A nanobody against Caenorhabditis elegans profilin-1

An arginine stands out from a loop on profilin-1, an actin-binding protein of Caenorhabditis elegans. Its side chain offers a partner both a positive charge to pair with and a long, flat-tipped surface to lie against. Nearby strands and helices add a mixture of aromatic, small and polar residues.

The target sequence is: MSGWNAYIDTMTAAAPSIKRCAIVGAADGSVWARTEADNVFKASEEELKTFVALFNDVTQVPAKGADIEGVHYVVPRTEESLIFGKKENTGFFAVKTKSAVLIAVYEGPNEVAAQVRKAVESMQTYLNNAGY

The binder is a nanobody of 119 residues, which starts as: QVQLQESGGGLVQPGGSLRLSCAASGFTFDDYYMYWVRQAPEKGLEWVSTISSSGSYTYYKDSVKGRFTVSRDNAKNTLYLQMNSLKPEDAAQYYCAADIYESGFADYRGQGTQVTVSS

The two are predicted to dock like this:
């Protein structure tokens, strides 16, 4: 188990509605850590490479949506370093740091979404401050 | 006072090998997971490898699996990275790191050692 799993544990502890999450390299989508076992994060290398490239121009993402784990999401909102996707009662938040993209997939209503966003943004700030 | 001192970097041709070392002091080395991270110019730090406190478990970034081997000698307070089949994309400043401040994020790093891969 890599030491990067502590980031996974921190995010899932901060927002228990996170069902799956991962930390991937911003340049190539390579997986640094992810949820495993019964909650394995199941995105392919090619899907992750395509996904992280969305951060090269987040303004184009709402028109296209985004795919992660083979699921297509509507993207109602982006910010320079944040993509928010929705599908029915599920969604994801993805945030970019200097070196990585943090992805959290959750289930639940809008109150849950706010908790998930706070958890990933807190980790984003921490990783950026550490030089990641 | 915690110190991590990396060494062993240099210039190597593609396909070549280097062995990096990291001398640790100022903490109980064999209580801590150790990490190798690297940084290419104008990029952020990238995780490369992790080794457990006893050395029994090792982890690698996918792009270096089968080429890099992390190891440690707890009697000498030294961490190693054997790098074989080096590629141009491996060129970077390499740092050893540990979770000294219990943040779980490899929160202390040495000064680094430069690895350059060119023909």

Residues are numbered sequentially along each chain, without an antibody numbering scheme, and the nanobody's recognition loops are called CDR1, CDR2 and CDR3. Every structure here is computed, and every effect comes from comparing predicted interfaces rather than from measurement. Each variant is made from the best design so far, called the reference, and judged against it.

On the matter of Ser103Val with Phe105Trp, both in CDR3, predicted binding is as poor as before. Neither the starting design nor the variant settles into a reliable position on the target, so there are no contacts by which to judge the larger side chains. The starting design remains the reference.

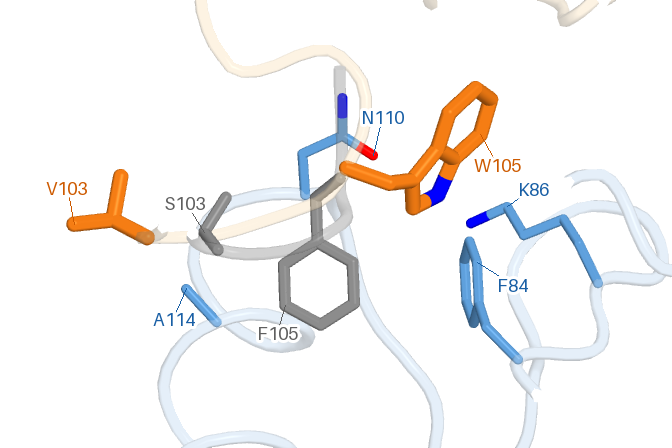
Ser103Val and Phe105Trp, with the old binder laid onto the new pose, old side chains in gray, new ones in orange and target Phe84, Lys86, Asn110 and Ala114 in blue. Only one of the repeated predictions is pictured each time, with dashes for its possible hydrogen bonds; a bond that most other predictions lack is treated as absent in the text.

All told, the variant with Glu102Trp and Ala106Pro is predicted to bind no differently from the start. It trades a CDR3 charge for a large ring and restricts the backbone, but its placement is still uncertain. Neither change is kept.

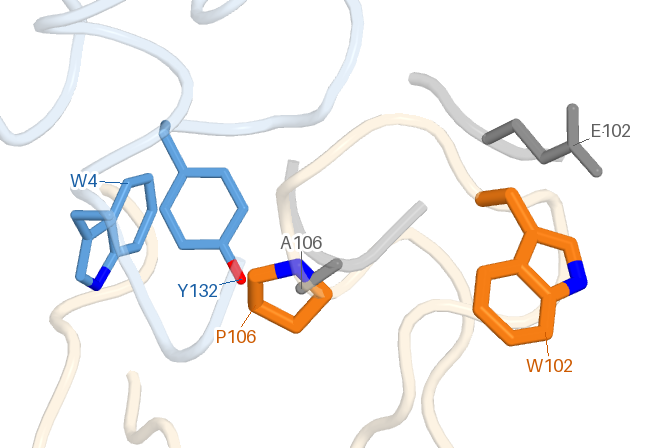
Glu102Trp and Ala106Pro, with target Trp4 and Tyr132.

The likely effect of Asp30Ser, in CDR1, is that predicted binding gets far stronger. The nanobody now takes up a defined position, although Ser30 makes no lasting contact with the target. Removing a negative charge may alter the loop's shape or the binder's electrostatics, but the contacts do not explain the gain. This variant becomes the reference.

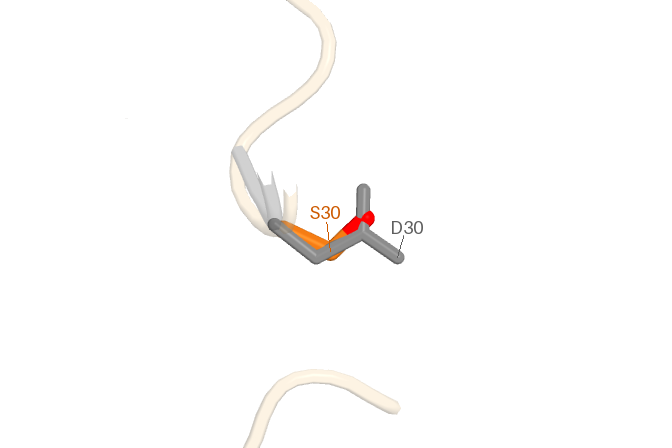
Asp30Ser, with the old binder laid onto the new pose and no target residue near enough to draw.

What Tyr57Lys produces in the model is tighter binding. This CDR2 position has no stable contact with the target as either tyrosine or lysine, so the benefit is presumably indirect. Like Asp30Ser, the change makes the binder's net charge more positive, which is suggestive without establishing a cause. Lys57 is carried forward.

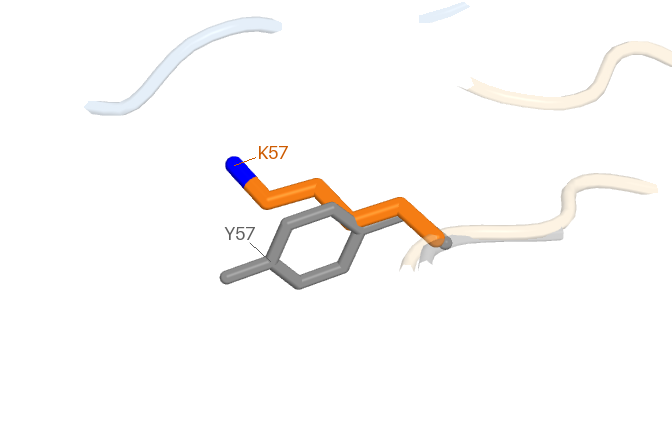
Tyr57Lys, with no target residue close enough to appear.

With Ser103Thr, in CDR3, predicted binding suffers. The serine rests against Ala113 and Ala114 of a target helix, and its backbone hydrogen-bonds to target Arg117. Threonine keeps the alanines and reaches target Asn110, but loses that bond. Binder Phe105 also leaves Ala113, and the salt bridge from binder Asp62 to target Lys64 gives way to simple contact. The added methyl group seems to shift how the loop sits, and the reference stands.

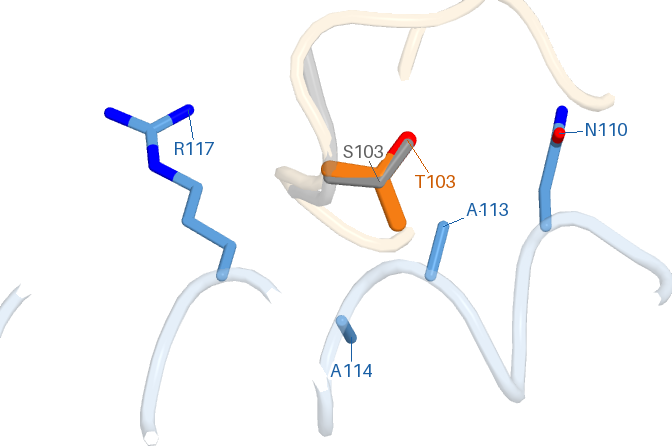
Ser103Thr, with target Asn110, Ala113, Ala114 and Arg117.

Overall, the variant with Ser103Ala and Phe105Trp is expected to bind about as well as the reference. Phe105 lies across target Pro76, Phe84, Gly85, Lys86, Phe93 and Ala113, a largely nonpolar patch, whereas tryptophan settles against just Pro76 and Lys86. Ala103 still meets the target alanines, and the backbone bond to Arg117 passes to binder Glu102. Binder Tyr35 and Thr50 gain contact with target Arg77 and Pro76 respectively, while binder Ala106 loses its backbone bond to Asn110. Gains and losses appear to cancel, and the changes are not kept.

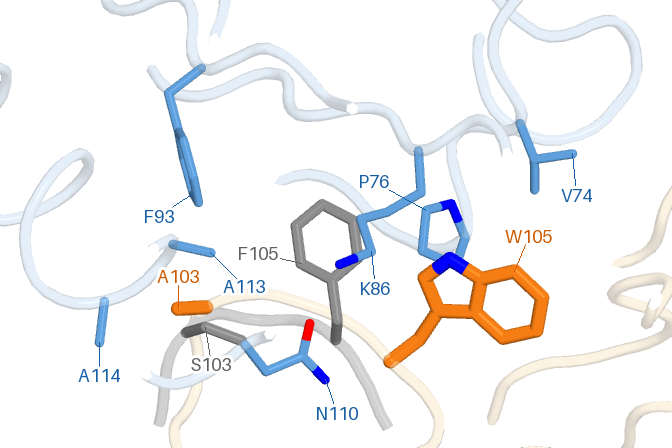
Ser103Ala and Phe105Trp, with target residues including Pro76, Lys86, Phe93, Ala113 and Ala114.

The expected effect of Tyr35Trp in CDR1, with Tyr101His and Phe105Asn in CDR3, is that binding gets weaker. Trp35 stays against target Pro76 but lacks the tyrosine's hydrogen bond to Arg77. His101 keeps contact with target Glu111 and adds Asn110. Asn105 touches Lys86 and hydrogen-bonds to target Tyr106 and Asn110, but gives up most of the nonpolar patch. Binder Trp47, Thr50 and Asp62 also lose contacts, with target Pro62, Arg77 and Ala63 respectively. New polar bonds may be poor payment for a buried ring, though no single change can be blamed. The reference is retained.

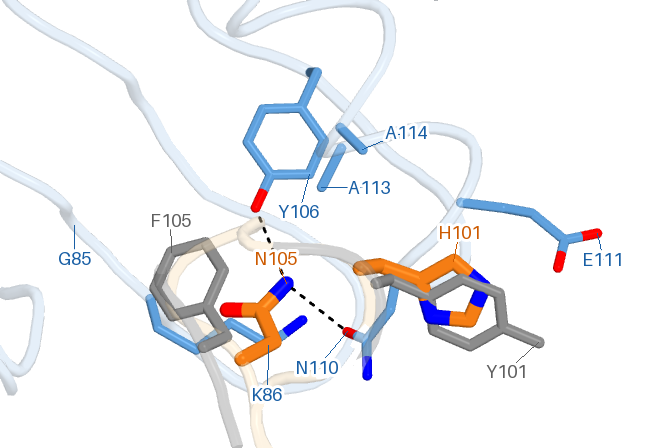
Tyr101His and Phe105Asn, with target residues including Lys86, Tyr106, Asn110 and Glu111.

What Asp99Glu, Ser103Thr and Phe105Trp produce together in CDR3 is tighter predicted binding. Glu99 preserves the aspartate's salt bridge to target Arg77, and its longer reach may ease the geometry. Thr103 lies on Ala113 and Ala114, and Trp105 again narrows the ring's contacts to Pro76 and Lys86. The backbone bond to Arg117 moves from binder residue 103 to Glu102, where with Ser103Thr alone it is simply lost, and binder Asp107 gains a hydrogen bond to Asn110. The credit belongs to the combination, and all three changes enter the reference.

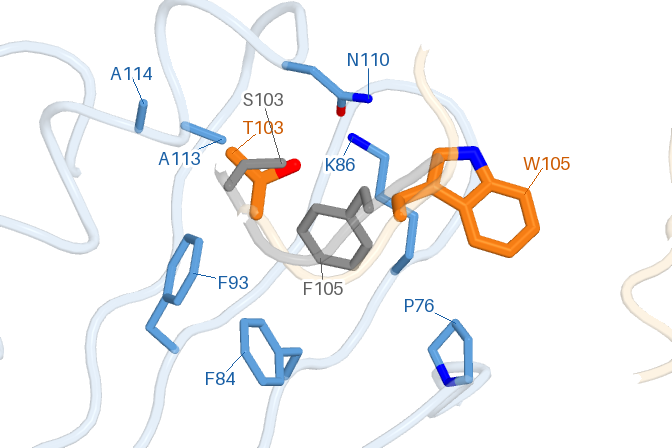
Ser103Thr and Phe105Trp, with target residues including Pro76, Phe84, Lys86, Ala113 and Ala114.

As for Ile100Asp, in CDR3, predicted binding probably suffers. The isoleucine has no persistent contact with the target, and the aspartate only grazes Asn110. Binder Glu99 and Glu102 gain some packing, but Glu102 loses its bond to Arg117, Thr50 its packing on Arg77, and binder Tyr59 its bond to the backbone of target Thr78. A charge with no partner may unsettle the loop. Ile100 stays.

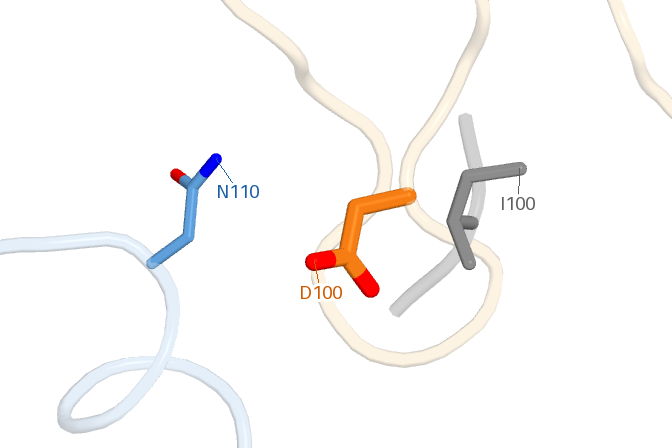
Ile100Asp, with target Asn110.

On balance, the Tyr33Trp variant is predicted to bind much as the reference does. Either ring at this CDR1 position lies against target Arg77, as aromatic faces often do with arginine. Binder Thr50 and Tyr59 gain packing, while Tyr59 loses its bond to Thr78. The larger ring appears to add nothing, and tyrosine is retained.

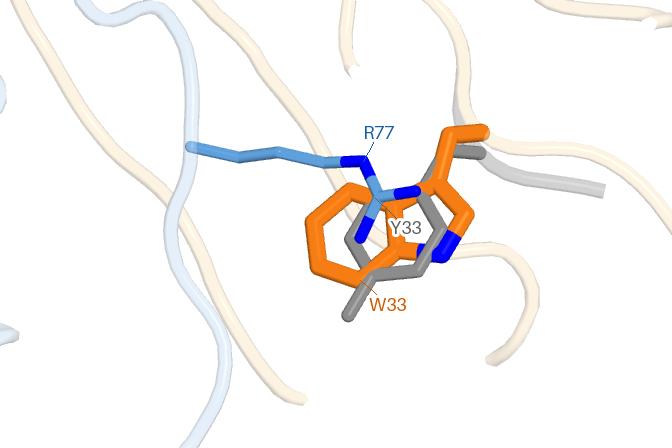
Tyr33Trp, with target Arg77.

The computed effect of Thr103Ser with Trp105Phe is that binding gets weaker. These changes restore the original residues while leaving Glu99 in place. Ser103 touches Asn110 as well as the target alanines, and Phe105 recovers its broad patch, so the contacts do not explain the decline. The comparison does indicate that Glu99 alone cannot account for the earlier gain and that Thr103 and Trp105, taken as a pair, contribute. Both remain.

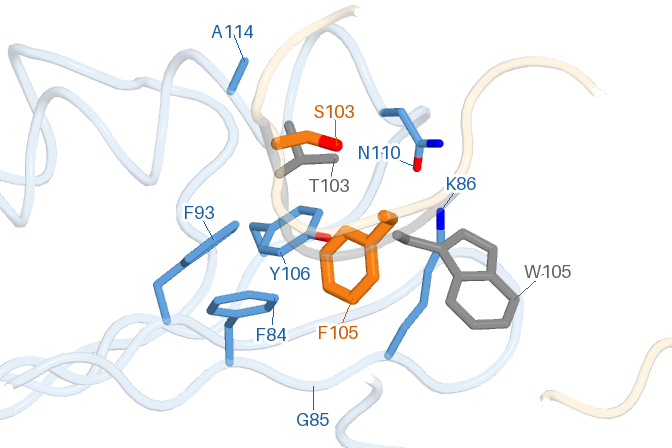
Thr103Ser and Trp105Phe, with target residues including Phe84, Lys86, Phe93, Asn110 and Ala114.

What Ala106Pro brings to CDR3 is tighter modelled binding. Alanine and proline both make a backbone hydrogen bond to target Asn110, and the only other difference is the loss of the bond from binder Tyr59 to Thr78. Proline may help by holding the loop in its bound shape. The same change shows no benefit earlier, beside Glu102Trp, but that design has no reliable position to stabilize. Pro106 joins the reference.

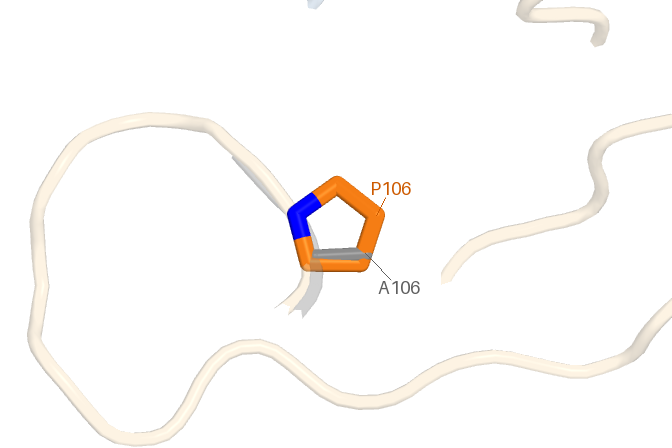
Ala106Pro, with no target residue near enough to be drawn.

In the case of Glu102Asp, predicted binding is essentially unaffected. The shorter CDR3 acid keeps the backbone bond to Arg117 and adds salt bridges to target Arg77 and Arg117, but it also comes close to target Glu79. Repulsion there, along with the cost of stripping water from charges, may offset the attraction. Glu102 is kept.

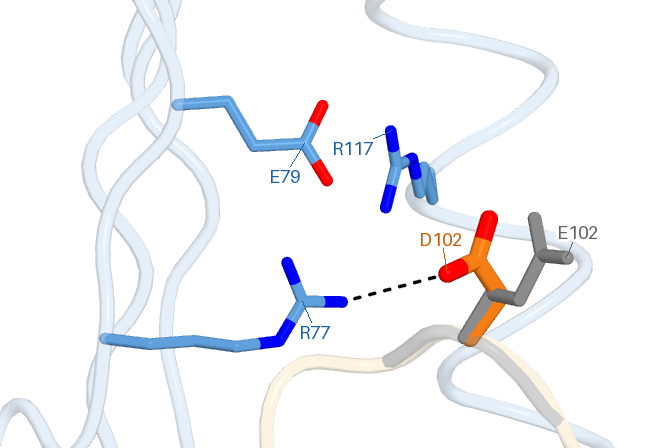
Glu102Asp, with target Arg77, Glu79 and Arg117.

All told, the variant with Thr50His in CDR2 and Glu99Asp and Gly104Tyr in CDR3 is predicted to bind far more weakly, and it no longer has a dependable position on the target. In the reference, Thr50 hydrogen-bonds to the backbone of target Pro76 and leans on Arg77, Glu99 pairs with Arg77, and Gly104 brushes Pro76, Arg77 and Phe84. Since Asp99 forms the salt bridge in earlier designs, crowding by histidine or tyrosine is the likelier cause, although neither is tested alone. The variant is set aside.

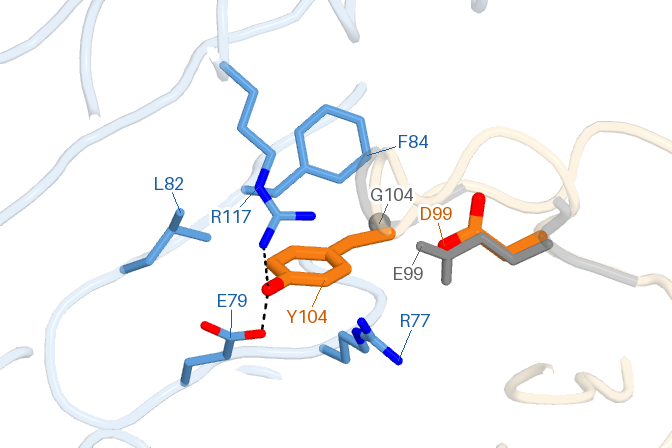
Glu99Asp and Gly104Tyr, with target Arg77, Glu79, Leu82, Phe84 and Arg117.

The best design carries Asp30Ser, Tyr57Lys, Asp99Glu, Ser103Thr, Phe105Trp and Ala106Pro. It has a confidently modelled interface and is predicted to bind far better than the start.

Its sequence is: QVQLQESGGGLVQPGGSLRLSCAASGFTFSDYYMYWVRQAPEKGLEWVSTISSSGSKTYYKDSVKGRFTVSRDNAKNTLYLQMNSLKPEDAAQYYCAAEIYETGWPDYRGQGTQVTVSS

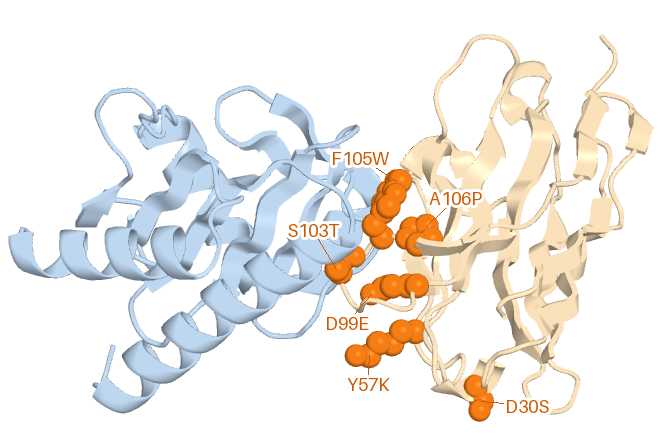
The final complex, with the target in pale blue, the binder in pale orange and the side chains that differ from the start as orange spheres.

The predictions favor a binder that surrounds target Pro76 and Arg77. An acid at binder position 99 pairs with the arginine, aromatic residues at 33, 35, 47, 59 and 105 lie against this loop, and the small, polar Thr50 bonds to its backbone. To one side, framework Asp62 engages target Ala63 and Lys64. Along the target helix from Asn110 to Arg117, binder Tyr101 and a compact residue at 103 supply packing, while Asp107 and the backbone at 102 and 106 supply hydrogen bonds. Thr103 and Trp105 are favored together in the company of Glu99, as is proline at 106, and Ser30 and Lys57 help without steady contact.

The predictions argue against Thr103 on its own and probably against an acid at 100. With less certainty, because the changes come in groups, they discourage bulk at 50 and 104 and the loss of the ring at 105 or the hydroxyl at 35. A larger ring at 33 and extra salt bridges near target Glu79 bring no predicted gain, so added size or added contacts are not in themselves reasons to keep a change.